Engineer: The target is a hemerythrin family protein from a Magnetococcales bacterium: MRLDPAAQSARLVWDKDLFIGIQMVDQDHQQIVVLINQVLDAMETGRTSEKFLSSLLDELIQFAKEHFRREEDLMDQYGYPELQSHREVHRFLENKIMNHKKAFLAGEAELGIAADLMKDWIVLHIQGVDRKYSRFLQARGVA

The starting minibinder is: SKEREKIEKRIRKAKKEVKYYEKKVRDFERNNGDKDDEMYIFLKLILRHARRELAALEAKLAQ

This is the structural model for those sequences.
């Protein structure tokens, strides 16, 4: 298997600017970055089997789903007003990544595009969307 | 060739995806217009990635 050069991307570097100030969420975000980088590393070696790449994607997808549920439960516990919209974005991303994995295994897509989407999403999510709800929760004593 | 046919199939799927998200973004703008809405921001991200994928595939076919 060869990586699509147009889809190759730089690794995410965890930066203290990515902390949002909610311990459980920050820990999950760090793990998601680790899993994204594992996919990128496996793609760069060029000797990784489709089965191994598929298992790395499964691990990332499963962890992301668990993280989304933890975020949603926390938002629900404290009555975050935009919980419904946040849930919809989470479900949409889950479906998008799962469909891309199916296309990759069918030879109809490159894995690097999915990794790039996850990279862009996690940064956008943390810097824009998650910080909004983090400020809401911190005002209510969550750390 | 088999490789050309595979790329052409991928281009057709990528074009459908671009059209789909262009419509979703347009419908959102018509109905709501809140540029800070989480779904709107996410739809625009997805559209940007769909367009990048299509462009990359078209470049491969042109080579």
């Amino acid at each position: 298997m060869r990586l699509d050069p147009a889809a190759q991307s730089a690794r995410l570097v965890w930066d203290k600017d990515l902390f949002i100030g909610i311990q459980m969420v920050d820990q999950d975000h760090q793990q998601i970055v680790v899993l994204i980088n594992q996919v990128l590393d496996a793609m760069e070696t060029g000797r990784t089997s489709e089965k191994f790449l598929s298992s790395l994607l499964d691990e990332l997808i499963q962890f992301a789903k668990e993280h989304f549920r933890r975020e949603e439960d926390l938002m629900d516990q404290y009555g975050y007003p935009e919980l419904q919209s946040h849930r919809e974005v989470h479900r949409f991303l889950e479906n998008k990544i799962m469909n891309h994995k199916k296309a990759f295994l069918a030879g109809e897509a490159e894995l690097g595009i999915a990794a790039d989407l996850m990279k862009d999403w996690i940064v956008l999510h943390i810097q824009g969307v998650d910080r909004k709800y983090s400020r809401f929760l911190q005002a209510r004593g969550v750390a | 060739s088999k490789e050309r046919e595979k790329i052409e199939k991928r281009i057709r799927k990528a074009k459908k995806e671009v059209k789909y998200y262009e419509k979703k973004v347009r419908d959102f703008e018509r109905n709501n217009g809140d540029k800070d809405d989480e779904m709107y921001i996410f739809l625009k991200l997805i559209l940007r990635h769909a367009r990048r994928e299509l462009a990359a595939l078209e470049a491969k076919l042109a080579q």

Analyst: All structures and binding changes discussed here are computed predictions, not experimental observations.

Engineer: The first round is A56->F, in the binder's second helix, where alanine has no lasting contact with the target. What happens?

Analyst: It is predicted to be neutral, so we keep the starting design. The ring reaches the target's P5 and E110, and binder K60 pairs with E110, without apparent benefit.

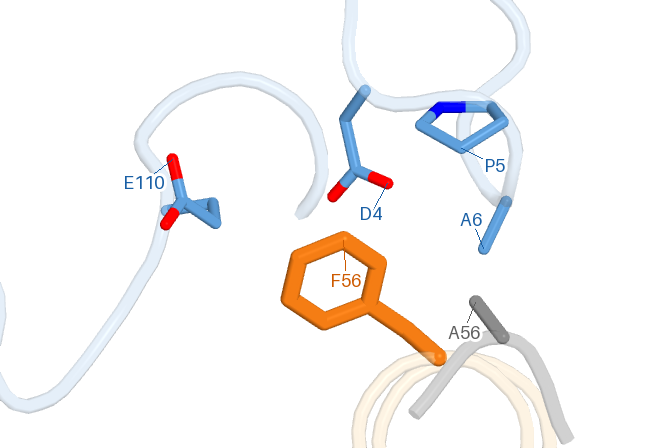
A56->F near target P5 and E110, with the old side chain gray, the new one orange and target residues blue. Here and below, any dashes link polar atoms that lie close in one sampled model; some don't hold up in repeat predictions, and the text doesn't count them.

Engineer: What about Y21->K in the first helix? The tyrosine rests against target F92.

Analyst: It is inferior by the score and is dropped. No reliable binding arrangement emerges. Lysine probably covers F92 poorly, and its charge may clash with the target's nearby K96.

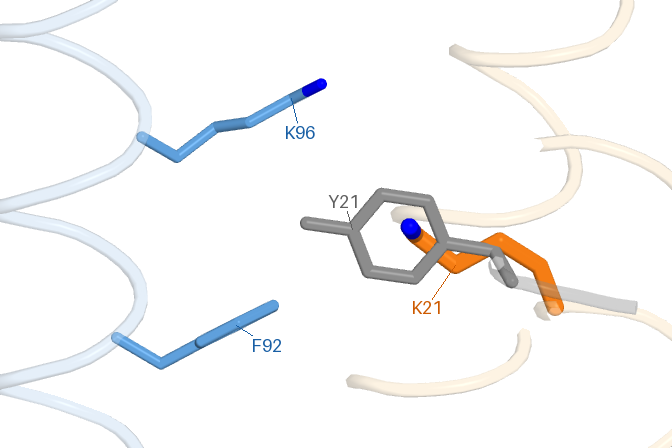
Y21->K with target F92 and K96.

Engineer: Next is A56->R/L57->Q, two second-helix residues with no steady hold on the target.

Analyst: The modelled interface improves, making this the best design so far. R56 lies against target L3 and P5, while Q57 hydrogen-bonds to E110. Binder K60 also pairs with E110, and K9 meets target E108. Polar groups plausibly suit this acidic patch, though neither change can take sole credit.

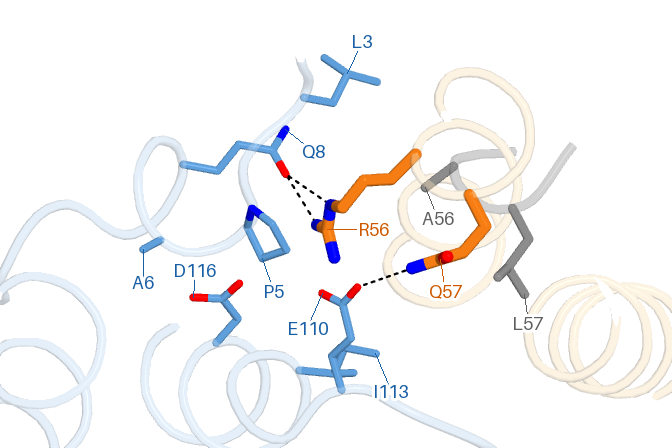
A56->R/L57->Q with target L3, P5 and E110.

Engineer: On that design, how does K9->N/I46->R fare? K9, in the first helix, touches target E108; I46, in the second, touches F92 and K96.

Analyst: The pair is predicted to be deleterious and is discarded. The binder shifts, N9 loses contact and R46 moves to target L124. Binder F42 and L45 lose W121 and L117, respectively, suggesting a disturbed hydrophobic core.

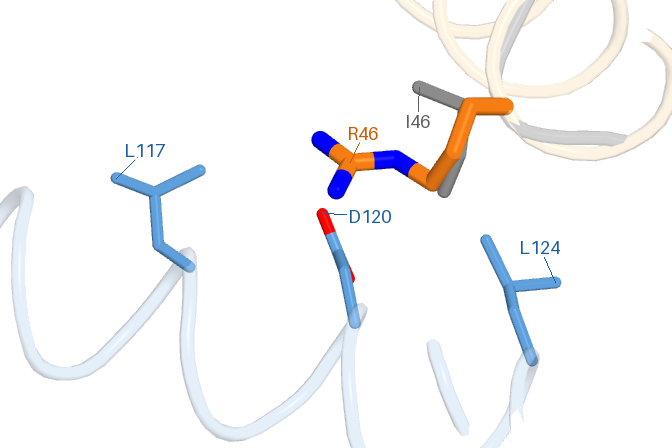
I46->R near target L117, D120 and L124, with the old binder superimposed on the new pose.

Engineer: And R52->K? This second-helix arginine forms a salt bridge with target D120.

Analyst: The score is essentially unchanged, and arginine stays. Lysine makes no lasting contact, so that bridge seems dispensable.

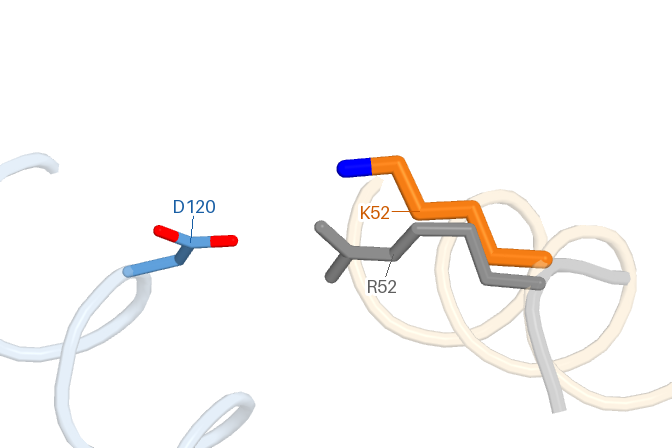
R52->K with target D120.

Engineer: R10, in the first helix, lies along the target's E108, A109 and E110 loop, pairing with E110. What does R10->S do?

Analyst: The modelled interface deteriorates, so R10 stays. Serine makes no steady contact, the binder shifts, and its K9 and E53 lose their partners. Arginine's reach and charge probably anchor this end.

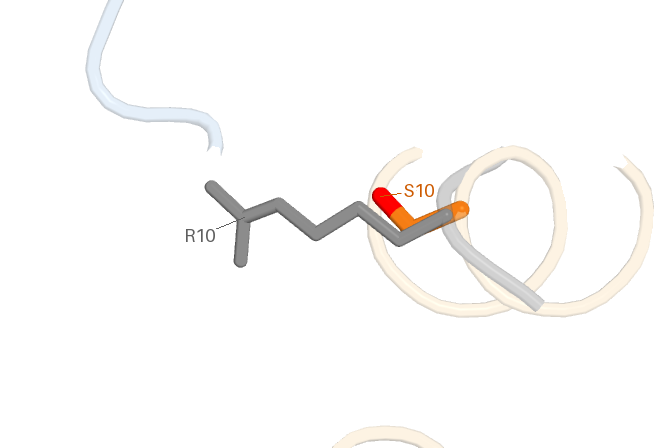
R10->S, with the old binder superimposed on the new pose and no target residue near enough to draw.

Engineer: How about K9->R/A55->S? K9 touches target E108, while A55, in the second helix, has no regular partner.

Analyst: The predicted effect is neutral, and neither is kept. R9 only grazes target G107, and S55 stays clear. Binder H49 gains a hydrogen bond to the target's I113 backbone, with no net gain.

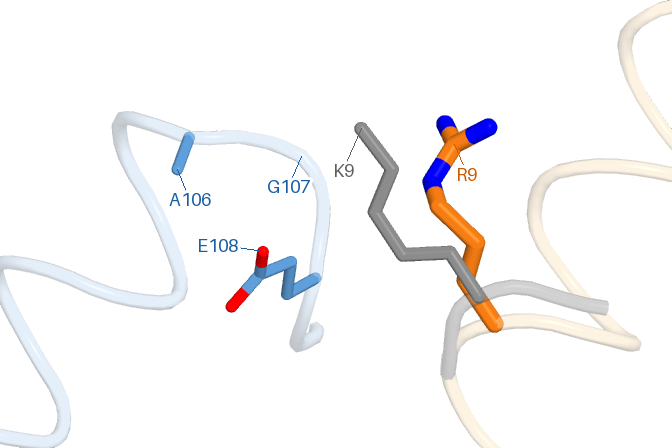
K9->R with target A106, G107 and E108.

Engineer: Now E17->K/I46->S. E17, in the first helix, forms a salt bridge with target K96, and I46 touches F92 and K96.

Analyst: That is predicted to be strongly deleterious, and we drop it. The binder has no dependable placement. Putting a positive charge by K96 and removing hydrophobic bulk could both contribute.

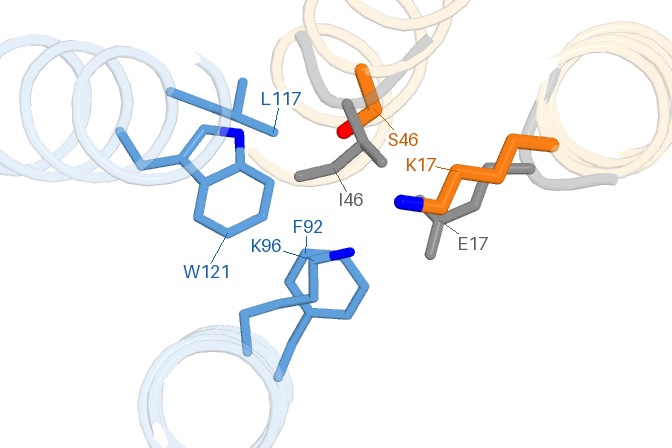
E17->K/I46->S with target F92, K96, L117 and W121.

Engineer: What of E17->R/E53->H? E17 pairs with target K96, and E53, in the second helix, leans on I113.

Analyst: This is inferior by the score and is set aside. H53 still touches I113, but R17 brings like charge close to K96, and binder R10 loses its bridge to E110. Repulsion is a plausible cause, though it isn't isolated.

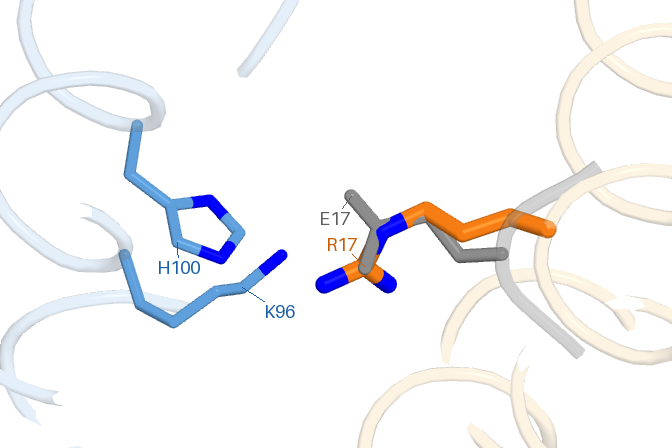
E17->R with target K96 and H100.

Engineer: Next, K9->L/A55->S, again replacing the lysine against target E108 and the unengaged alanine.

Analyst: It makes little predicted difference, so the best design so far stands. Neither new residue holds the target, suggesting that K9's contact matters little.

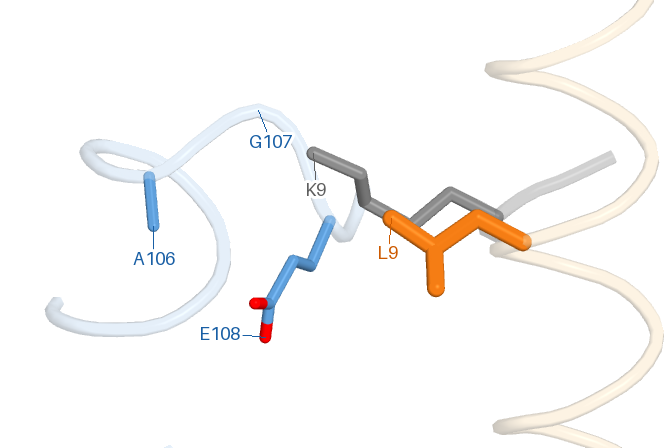
K9->L with target A106, G107 and E108.

Engineer: And R10->K/E17->Q? The old residues form salt bridges with target E110 and K96, respectively.

Analyst: The modelled interface deteriorates, and both are dropped. K10 merely brushes E108 and Q17 brushes K96. Both bridges vanish, as does binder K60's to E110. Keeping a positive charge at position 10 may not replace arginine's broad guanidinium group, although Q17 could share the blame.

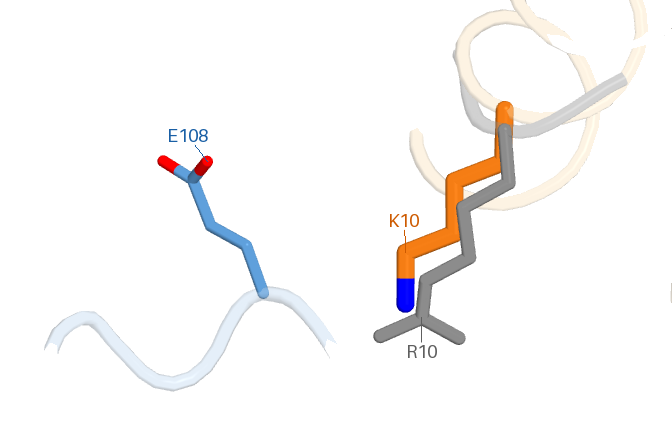
R10->K with target E108, the old binder superimposed on the new pose.

Engineer: What about H49->N/E53->Q in the second helix? H49 sits against target D116 and L117, and E53 against I113.

Analyst: The pair is predicted to be beneficial and becomes the best design so far. N49 lightly touches those three residues, Q53 keeps I113, and binder K9 hydrogen-bonds to the target's A106 backbone. The contacts explain little; removing negative charge near target E110 and D116 may help.

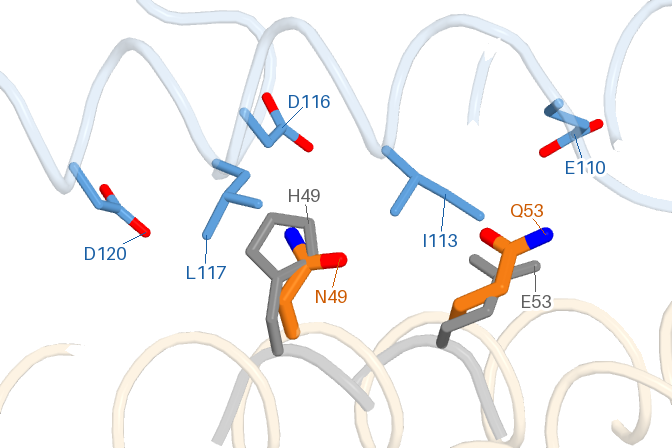
H49->N/E53->Q with target E110, I113, D116 and L117.

Engineer: From there, I46->M/R56->T? I46 touches target F92 and K96, and R56 now touches Q8.

Analyst: By the score it is inferior, so both revert. M46 trades F92 for L117, T56 loses contact, and binder M39 also leaves F92. Poorer coverage of that ring or the shorter side chain at 56 could be responsible.

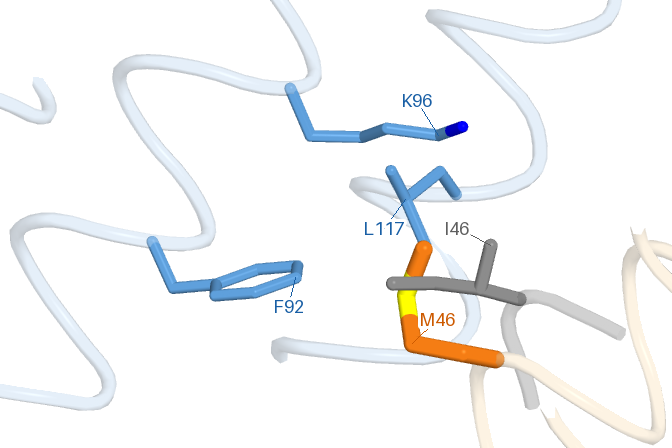
I46->M with target F92, K96 and L117.

Engineer: Then E17->L/F42->E. E17 pairs with target K96, while F42, in the second helix, nestles among F92, L93 and W121.

Analyst: Surprisingly, it is predicted to be neutral; it isn't kept. L17 has no steady partner. The binder shifts, with E42 touching target V89 and V129 and hydrogen-bonding to H125, and binder D37 and E38 bonding to target S85. These new polar contacts may offset the losses.

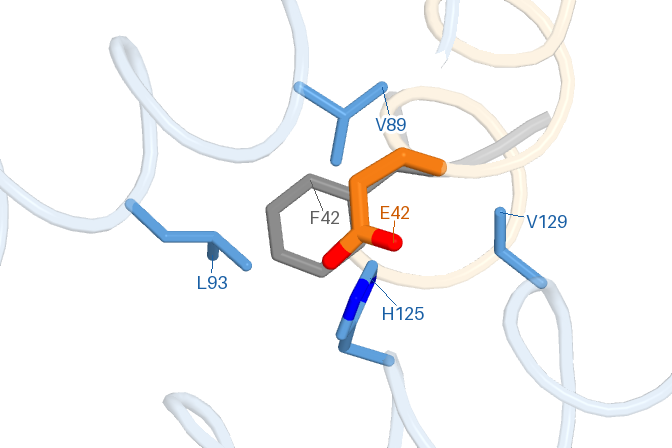
F42->E with target V89, L93, H125 and V129, the old binder superimposed on the new pose.

Engineer: How does E38->P/N49->D fare? E38, early in the second helix, hydrogen-bonds to target H86 and touches V89 and V129. N49 skims I113, D116 and L117.

Analyst: The modelled interface deteriorates sharply, and the pair is discarded. The binder shifts, with P38 against target E82, S85 and V129, and D49 near the like-charged D120. Proline cannot make glutamate's side-chain hydrogen bond, and repulsion probably adds to the cost.

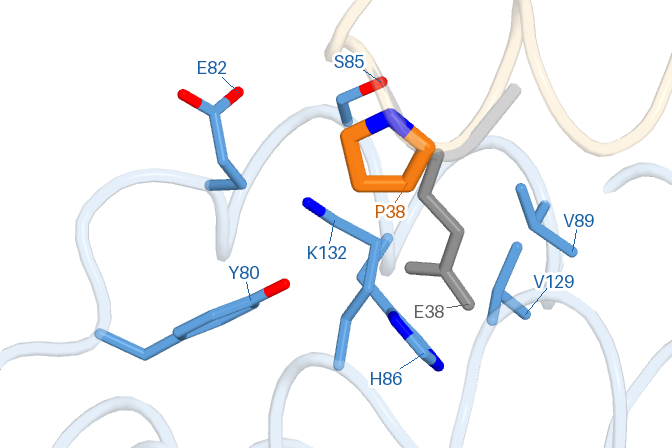
E38->P with target E82, S85, H86 and V129, the old binder superimposed on the new pose.

Engineer: And its neighbor, M39->V? The methionine covers target V89 and F92.

Analyst: That is predicted to be deleterious, so methionine stays. Valine touches target E88 instead, and several loop contacts from the binder's first helix disappear. It is probably too short to cover the hydrophobic patch.

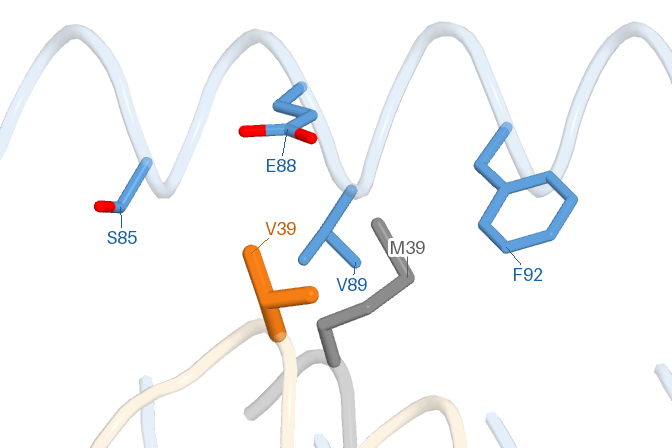
M39->V with target E88, V89 and F92.

Engineer: What does K13->Y do? This first-helix lysine lies against target E108.

Analyst: It is superior by the score, giving a new best design so far. Tyrosine keeps E108 and adds target A103 and A109. Its ring likely covers these small side chains better than lysine can.

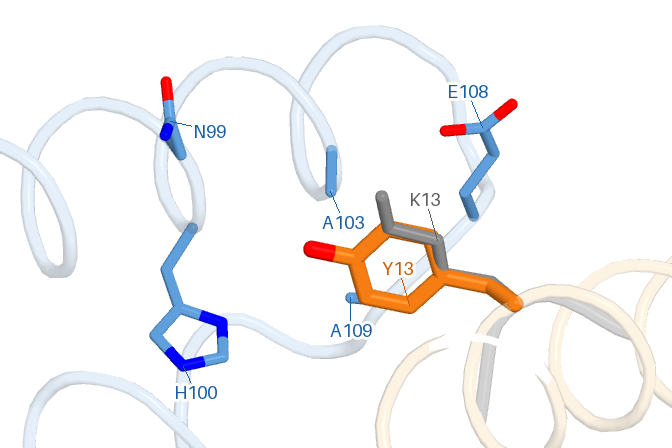
K13->Y with target H100, A103, E108 and A109.

Engineer: On top of that, Q53->Y? The glutamine rests on target I113.

Analyst: The modelled interface improves, and the change is kept. Y53 lies against target I113 and E110 and hydrogen-bonds to E110's backbone. Binder Y13 and Y21 gain hydrogen bonds to target H100 and K96, respectively. Tyrosine probably suits a spot offering both hydrophobic surface and a polar backbone.

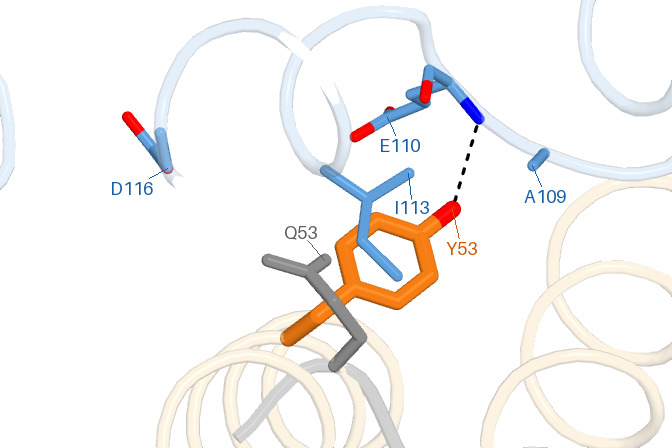
Q53->Y with target E110 and I113.

Engineer: Which design is best overall?

Analyst: This one, carrying K13->Y/H49->N/E53->Y/A56->R/L57->Q. It is far superior to the start by the score, with a confidently predicted interface: SKEREKIEKRIRYAKKEVKYYEKKVRDFERNNGDKDDEMYIFLKLILRNARRYLARQEAKLAQ

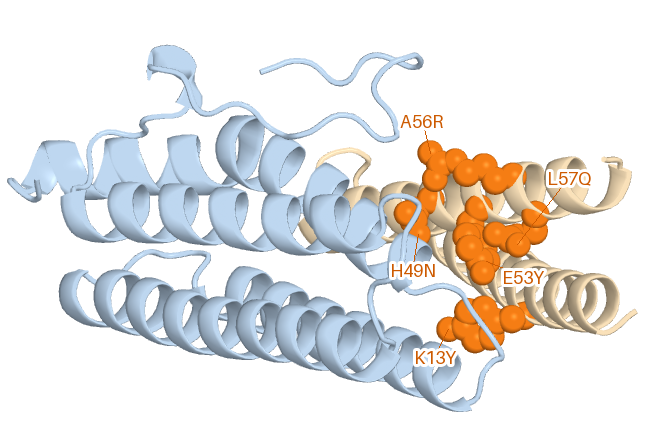
The final complex, with the target pale blue, the binder pale orange and the changed side chains as orange spheres.

Engineer: What does this target want from a binder?

Analyst: The predictions favor hydrophobic cover for the target's V89, F92, L93, L117 and W121, supplied by binder Y21, M39, F42, L43, L45 and I46. Single changes support a ring at 21 and a long side chain at 39. Every replacement of I46 fares worse, though always alongside another change, while F42 can give way in a shifted pose.

Around the target's E108 to E110 loop, they favor arginine at binder position 10 and tyrosines at 13 and 53. The R56/Q57 pair also helps, whereas positions 9, 52 and 55 tolerate the replacements tried.

Paired changes suggest keeping binder E38 by target H86, and avoiding positive charge at 17 near target K96 or negative charge at 49 near target D120. Extra contacts alone do not guarantee better predicted binding.